The target is a DUF559 domain-containing protein from Pseudomonadota. Its site combines a helical face with a neighbouring strand and nearby loops, and the binder was a 120-residue nanobody.

Target sequence: MRGADLVSTRRARHLRRVGTDAEAVLWRQLRARSLQGFKFVRQEPIGPYVVDFVCREKRLIIEVDGGQHAGDPHDRIRDAWLAERQYRVLRFWNNDVLGNTAGVLERIVATLRDDGRRTT

Starting nanobody: QVQLVESGGGLVQAGGSLRLSCAASGSTSGILLMGWYRQAPGKQRELVAAIANDGGTDYGDFVKGRFTISRGNAKNTVYLQMNSLSVEDTAVYYCAALYQDSPGVVFMYWGQGTQVTVSS

Co-folded model of the target and the binder:
Amino acid sequence: MRGADLVSTRRARHLRRVGTDAEAVLWRQLRARSLQGFKFVRQEPIGPYVVDFVCREKRLIIEVDGGQHAGDPHDRIRDAWLAERQYRVLRFWNNDVLGNTAGVLERIVATLRDDGRRTT
Amino acid sequence: QVQLVESGGGLVQAGGSLRLSCAASGSTSGILLMGWYRQAPGKQRELVAAIANDGGTDYGDFVKGRFTISRGNAKNTVYLQMNSLSVEDTAVYYCAALYQDSPGVVFMYWGQGTQVTVSS
Repeated sequence: MRGADLVSTRRARHLRRVGTDAEAVLWRQLRARSLQGFKFVRQEPIGPYVVDFVCREKRLIIEVDGGQHAGDPHDRIRDAWLAERQYRVLRFWNNDVLGNTAGVLERIVATLRDDGRRTT
Repeated sequence: QVQLVESGGGLVQAGGSLRLSCAASGSTSGILLMGWYRQAPGKQRELVAAIANDGGTDYGDFVKGRFTISRGNAKNTVYLQMNSLSVEDTAVYYCAALYQDSPGVVFMYWGQGTQVTVSS
């Protein structure tokens, strides 16, 4: 039990550090209306979930993900719960945020400027 | 764009059954999950049943085994078999599709809704 546990523990600590770094990088670009005047809030509760970032005016949620949720049915249920309440969810991998921050920000801006009437 | 067309609603006696159908058309390759939601007058919209592309299902707590969601032979059609209906099941039933567009934004498409009325 301990041998596999030690490897898993070291990997988990690394993934938490990379996720924290990516979240911090993105927050520096979003905070204080720095991304074209849009207001983002960090670690915001919405119903039973806590989202990484949200622009409530545009009902846009940004999630930075380390892969632990890839293919997870829980992600589909969570996204459906949020989407039922008219939120849009846009996910980026940690490595994309760290390695291509400009591209991530371009995608966020493009999504923010979309009419937000996709559901009709 | 995705269009959702419901059918199968109507008036039924308590204890009876109905089968709802929903067909999706348009750019359906981005659909991640389809499902049914309902809203009775003065109440919040609530999940009835959902089925993901991998076949995983989720049901509202009130269903208690009475309803079954399934996917048709054409993968863009879902059905809701509703058995042992009671007056509390009276509502407008909406088909919904959780969708991811090519930029990666996740949101919900909604049908027009179909009325189900259960008489005592």

All structures and changes in binding were computed, with nothing measured at the bench. Numbering runs sequentially along each chain and follows no antibody scheme.

The first mutant, L98V+P103N, changed two CDR3 residues: Leu98, which lay against target Asp79 and Ala80, and Pro103, whose backbone hydrogen-bonded to target Arg107. The pair was predicted to weaken affinity severely. No reliable pose emerged, and the cost could not be divided between the swaps.

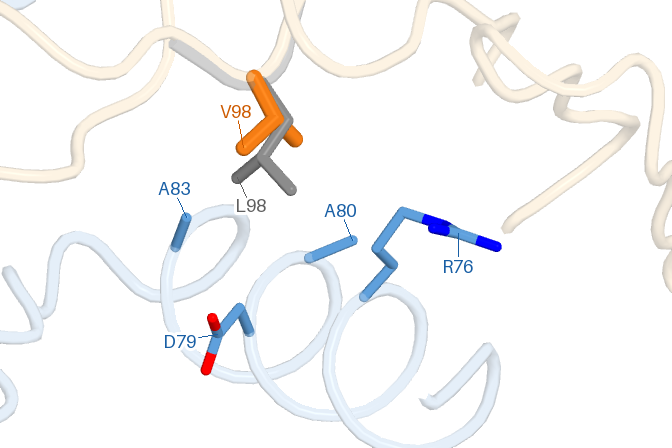
L98V laid onto the parent's pose near target Arg76, Asp79, Ala80 and Ala83, with the old side chain gray, the new one orange and target residues blue. These views use one predicted model apiece and draw its polar contacts as dashes; the text counts only contacts that most of the models share.

P103G replaced only the proline beside target Arg107. Predicted binding improved, and this became the parent sequence. Glycine kept the backbone hydrogen bond, although binder Val106 lost its packing against target Asp79. Removing the proline ring probably let the loop settle with less strain.

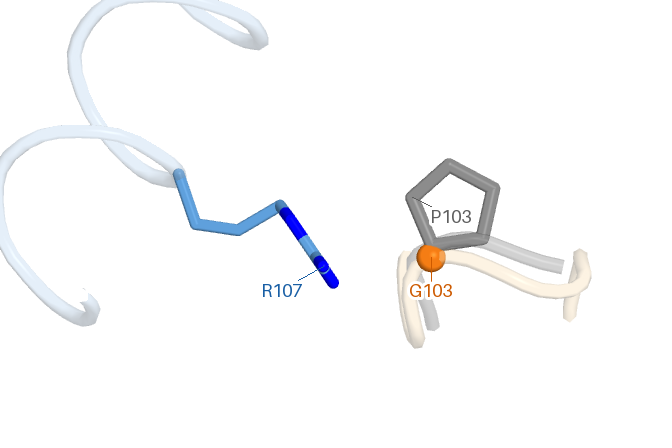
P103G beside target Arg107.

L98W put tryptophan in place of the leucine resting on target Asp79 and Ala80. The modelled grip was far looser than before. The nanobody could not be placed with confidence, suggesting that an indole fits poorly so close to the helix.

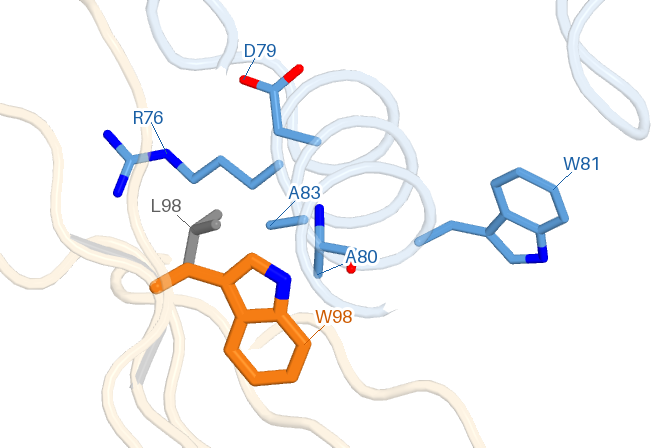
L98W laid onto the parent's pose near target Arg76, Asp79, Ala80, Trp81 and Ala83.

In CDR1, L32Y changed a leucine that leaned on target Arg76. Essentially no effect on affinity was predicted, and the swap was not kept. The tyrosine hydrogen-bonded to target Asp79, binder Asp58 gained a salt bridge to target Arg76, and binder Val106 regained its contact with target Asp79. Polar contacts must repay the cost of shedding water, and these may only have broken even.

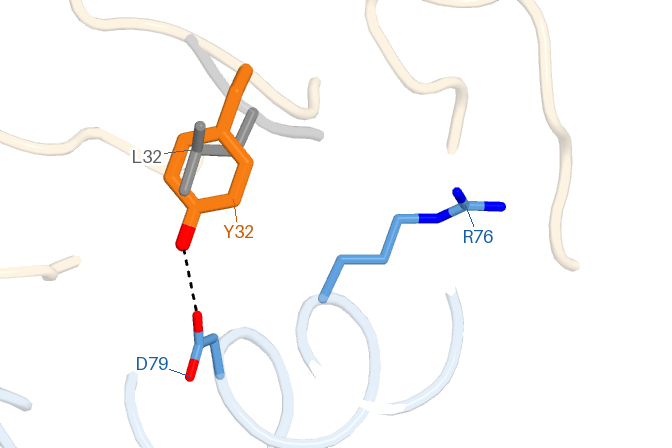
L32Y with target Arg76 and Asp79.

D58E lengthened a CDR2 aspartate that sat against target Ile77. We'd expect this mutant to bind more weakly than the parent sequence. Glutamate met the same isoleucine, so the contacts did not explain the loss.

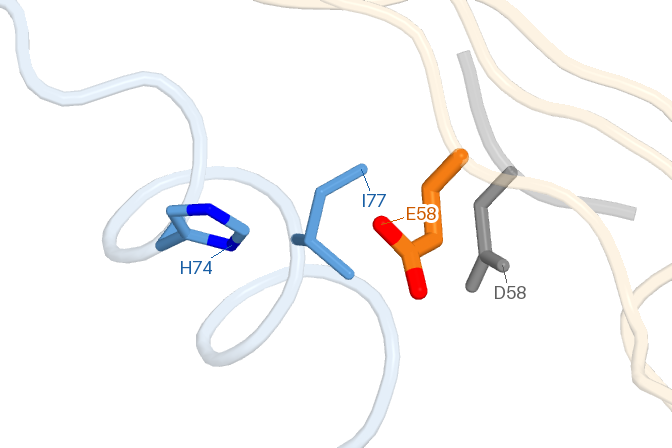
D58E near target His74 and Ile77.

D101F put an aromatic ring at a CDR3 position with no persistent target contact. It was predicted to weaken affinity greatly. There was no dependable pose to inspect; perhaps the aspartate helped shape the loop, or the position needed to stay polar.

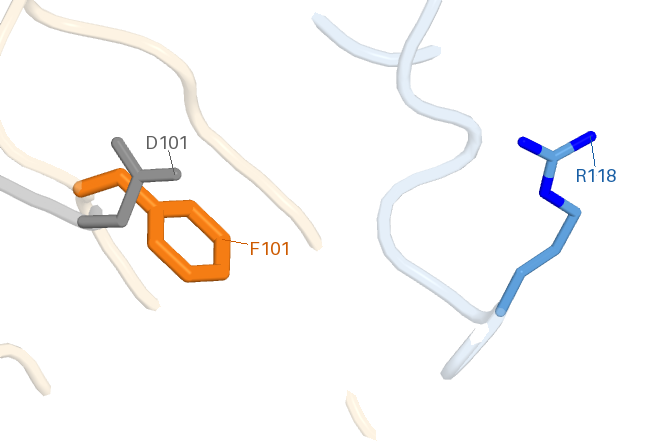
D101F with target Arg118.

D54N+F107T altered CDR2 Asp54, which had no steady partner, and CDR3 Phe107, which grazed target Ala83 and Arg88. Computed binding suffered badly. The complex was left ill-defined, and either the lost charge or the lost ring could have contributed.

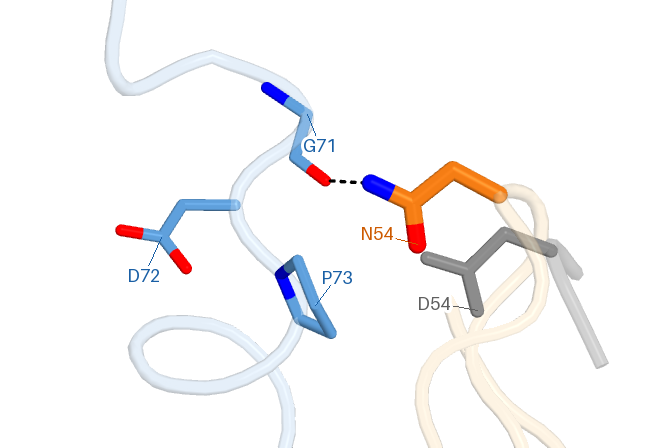
D54N near target Gly71, Asp72 and Pro73.

M108L exchanged the CDR3 methionine lying across target Ala80, Ala83 and Glu84. The predicted grip was much looser than before. No convincing pose remained. Leucine is also hydrophobic, but its branched shape probably could not follow the helix surface as a slender, flexible methionine can.

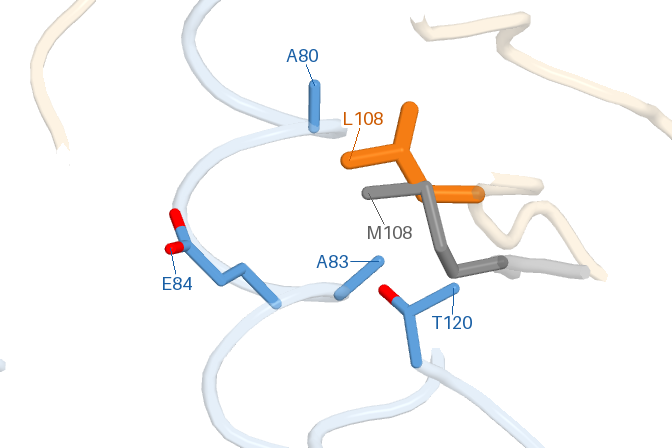
M108L with target Ala80, Ala83 and Glu84.

F107E replaced the ring that brushed target Ala83 and Arg88 with a carboxylate. The computed effect on affinity was strongly detrimental. Glutamate made only glancing contact with those residues and target Arg118, while binder Arg45 lost its salt bridge to target Glu84. Despite two nearby arginines, a negative charge seemed a poor substitute for the ring's nonpolar bulk.

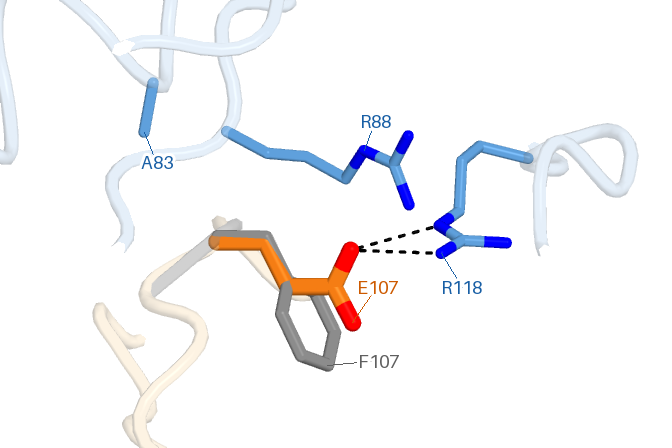
F107E among target Ala83, Arg88 and Arg118.

L98R brought a positive charge to the leucine's seat on target Asp79 and Ala80. We'd expect binding far weaker than that of the parent sequence. No trustworthy pose was found. Arginine might in principle pair with the aspartate, but it was probably too long and too costly to bury here.

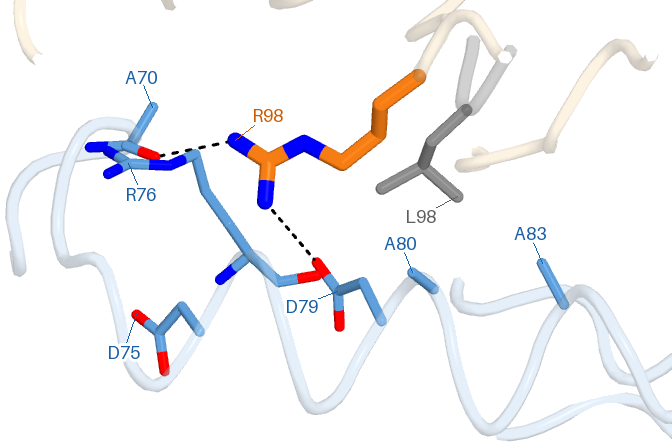
L98R with target Asp75, Arg76, Asp79 and Ala80.

N53E+G104T changed CDR2 Asn53, which made no lasting contact, and CDR3 Gly104, which skimmed target Val89, Leu90, Arg91 and Arg107. Together they were predicted to weaken affinity sharply. The binding mode became uncertain. Crowding of the target strand by threonine was plausible, but the added charge could not be excluded.

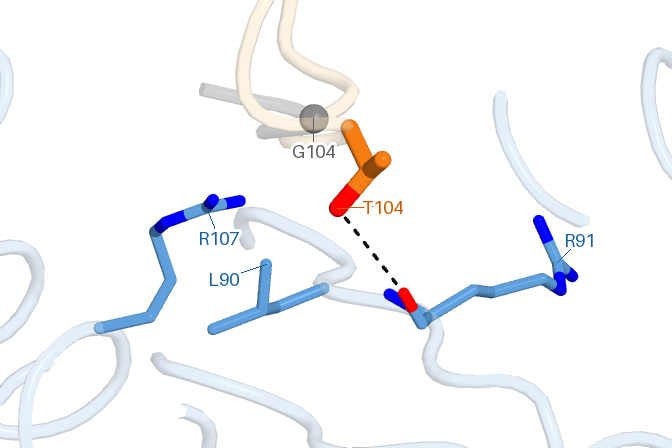
G104T beside target Leu90, Arg91 and Arg107.

D58N+V105L neutralized the aspartate on target Ile77 and enlarged the CDR3 valine lodged against target Arg88 and Thr111. Modelled binding was about unchanged, and neither swap was carried forward. The asparagine only brushed target Ile77, while the leucine kept both partners and added target Leu90. Binder Val106 again met target Asp79, but binder Arg45 lost its salt bridge to target Glu84. Gains and losses may have cancelled.

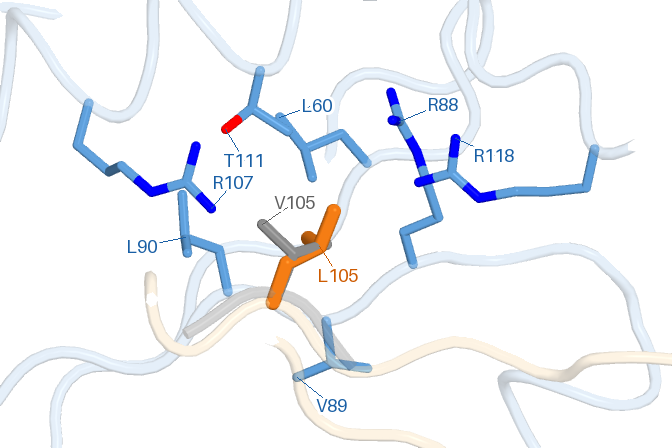
V105L with target Arg88, Leu90 and Thr111.

G104I gave a branched side chain to the glycine skirting the target strand and target Arg107. This mutant's computed grip was far looser than before. As with the threonine-containing pair, no firm pose emerged. The position may lack room for a branched residue, or require backbone angles that glycine adopts most easily.

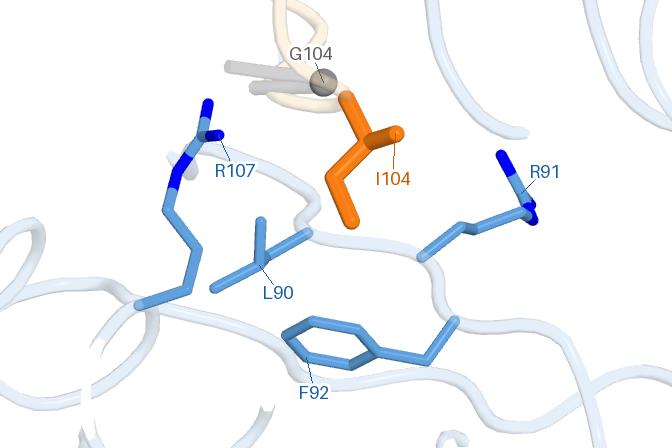
G104I near target Leu90, Arg91, Phe92 and Arg107.

F107N substituted a neutral amide for the ring beside target Ala83 and Arg88. The predicted effect on affinity was very detrimental. Asparagine kept both light contacts, but target Glu84 lost its salt bridge with binder Arg45 and its packing with binder Met108. Since glutamate had also cost that bridge, the phenylalanine probably steadied the surrounding interface.

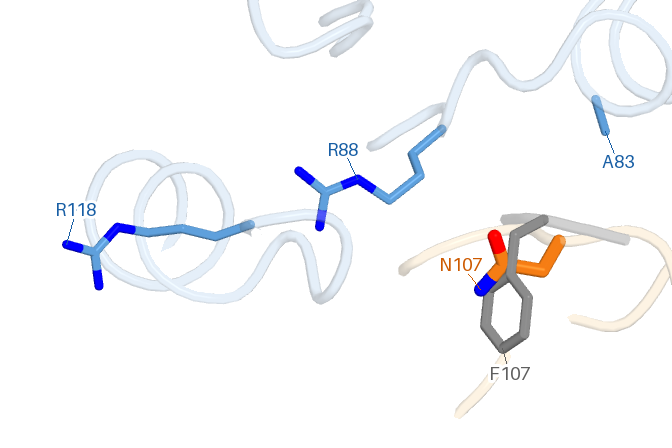
F107N with target Ala83, Arg88 and Arg118.

D54W placed a large aromatic in CDR2, where the aspartate had no regular target partner. We'd expect much weaker binding than from the parent sequence. Yet the tryptophan packed against target Gly71, Asp72, Pro73 and Arg76, so contacts alone did not account for the result. This largely polar patch may have been a poor home for an indole.

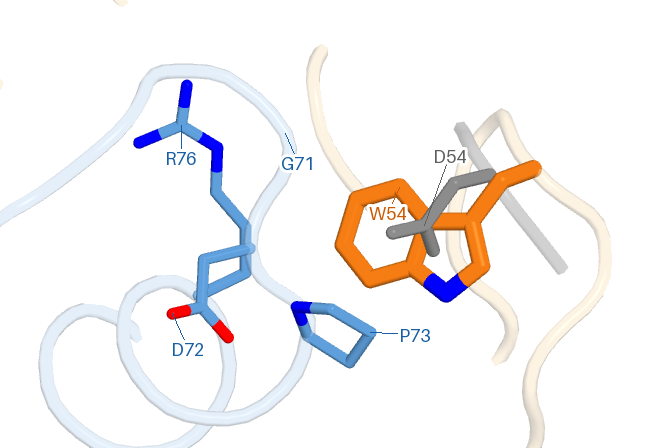
D54W with target Gly71, Asp72, Pro73 and Arg76.

D54M put a slimmer hydrophobic residue in place of the same unengaged aspartate. It was predicted to weaken affinity, though less than tryptophan had. Methionine found no steady contact either. Every mutant at this position had removed the carboxylate, hinting that its charge or its influence on the loop mattered.

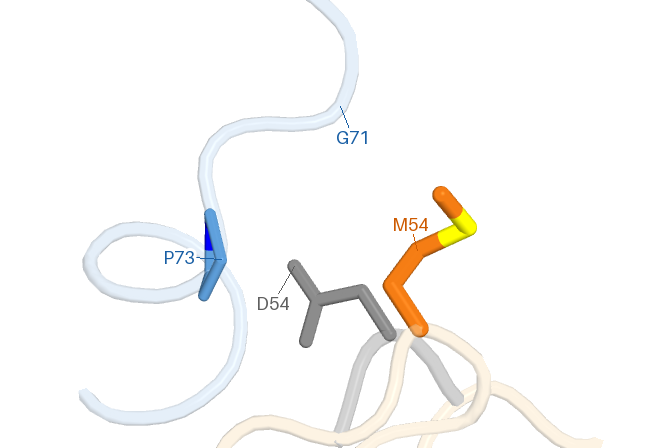
D54M near target Gly71 and Pro73.

G56T+T57N changed two CDR2 neighbours, neither in sustained contact with the target. Predicted binding improved, and both swaps joined P103G in the parent sequence. Binder Thr56 now just reached target Pro73, while binder Asn57 had no steady partner. That small contact or a shift in loop shape may have helped, but neither swap was tested alone.

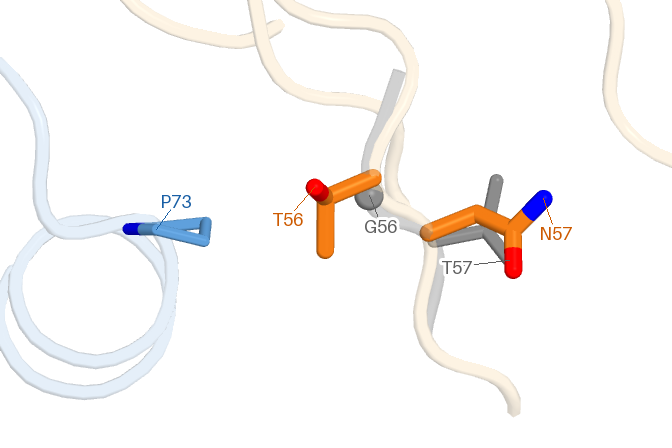
G56T+T57N beside target Pro73.

V106I added a carbon to the CDR3 valine, which in this parent packed against target Asp79 and Val89 and shared a backbone hydrogen bond with the latter. The modelled grip was tighter than before, and the swap was kept. Isoleucine preserved all those contacts. It probably filled the space more completely while retaining the beta-branching that suits a strand.

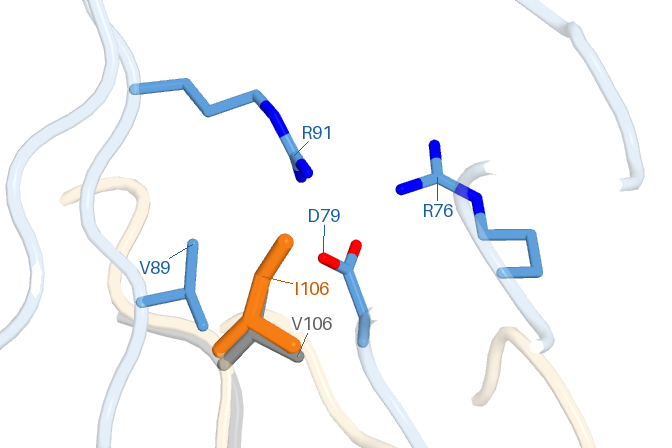
V106I with target Arg76, Asp79, Val89 and Arg91.

The best design overall was P103G+G56T+T57N+V106I, predicted to bind far better than the starting nanobody.

Final sequence: QVQLVESGGGLVQAGGSLRLSCAASGSTSGILLMGWYRQAPGKQRELVAAIANDGTNDYGDFVKGRFTISRGNAKNTVYLQMNSLSVEDTAVYYCAALYQDSGGVIFMYWGQGTQVTVSS

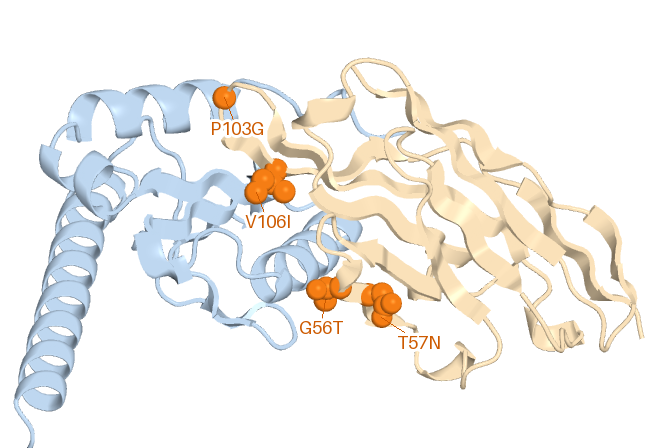
The final complex, with the target pale blue, the binder pale orange and side chains that differ from the start as orange spheres.

For this target, the predictions favor a CDR3 that pairs with the strand at target Val89 and lays well-fitted hydrophobic side chains across the helix at target Asp79, Ala80 and Ala83. On the binder, that means isoleucine at 106, leucine at 98, methionine at 108 and an aliphatic residue at 105, supported by phenylalanine at 107 and glycines at 103 and 104. Around this core, the binder's CDR1 Leu32 and Leu33 cover target Arg76, and its framework Tyr37, Arg45 and Trp110 surround target Glu84, though of these only Leu32 was varied. In CDR2, the predictions favor small polar residues, with Asp54 and Thr56 against target Pro73 and Asp58 against target Ile77.

They disfavor bulk or positive charge at binder position 98, branching at 104 or 108, polar replacements at 107, a longer acid at 58, and large hydrophobic residues at 54 or 101. Several of those positions hardly touched the target when they were changed, so a sparse contact should not be taken to mean that a residue is free to vary.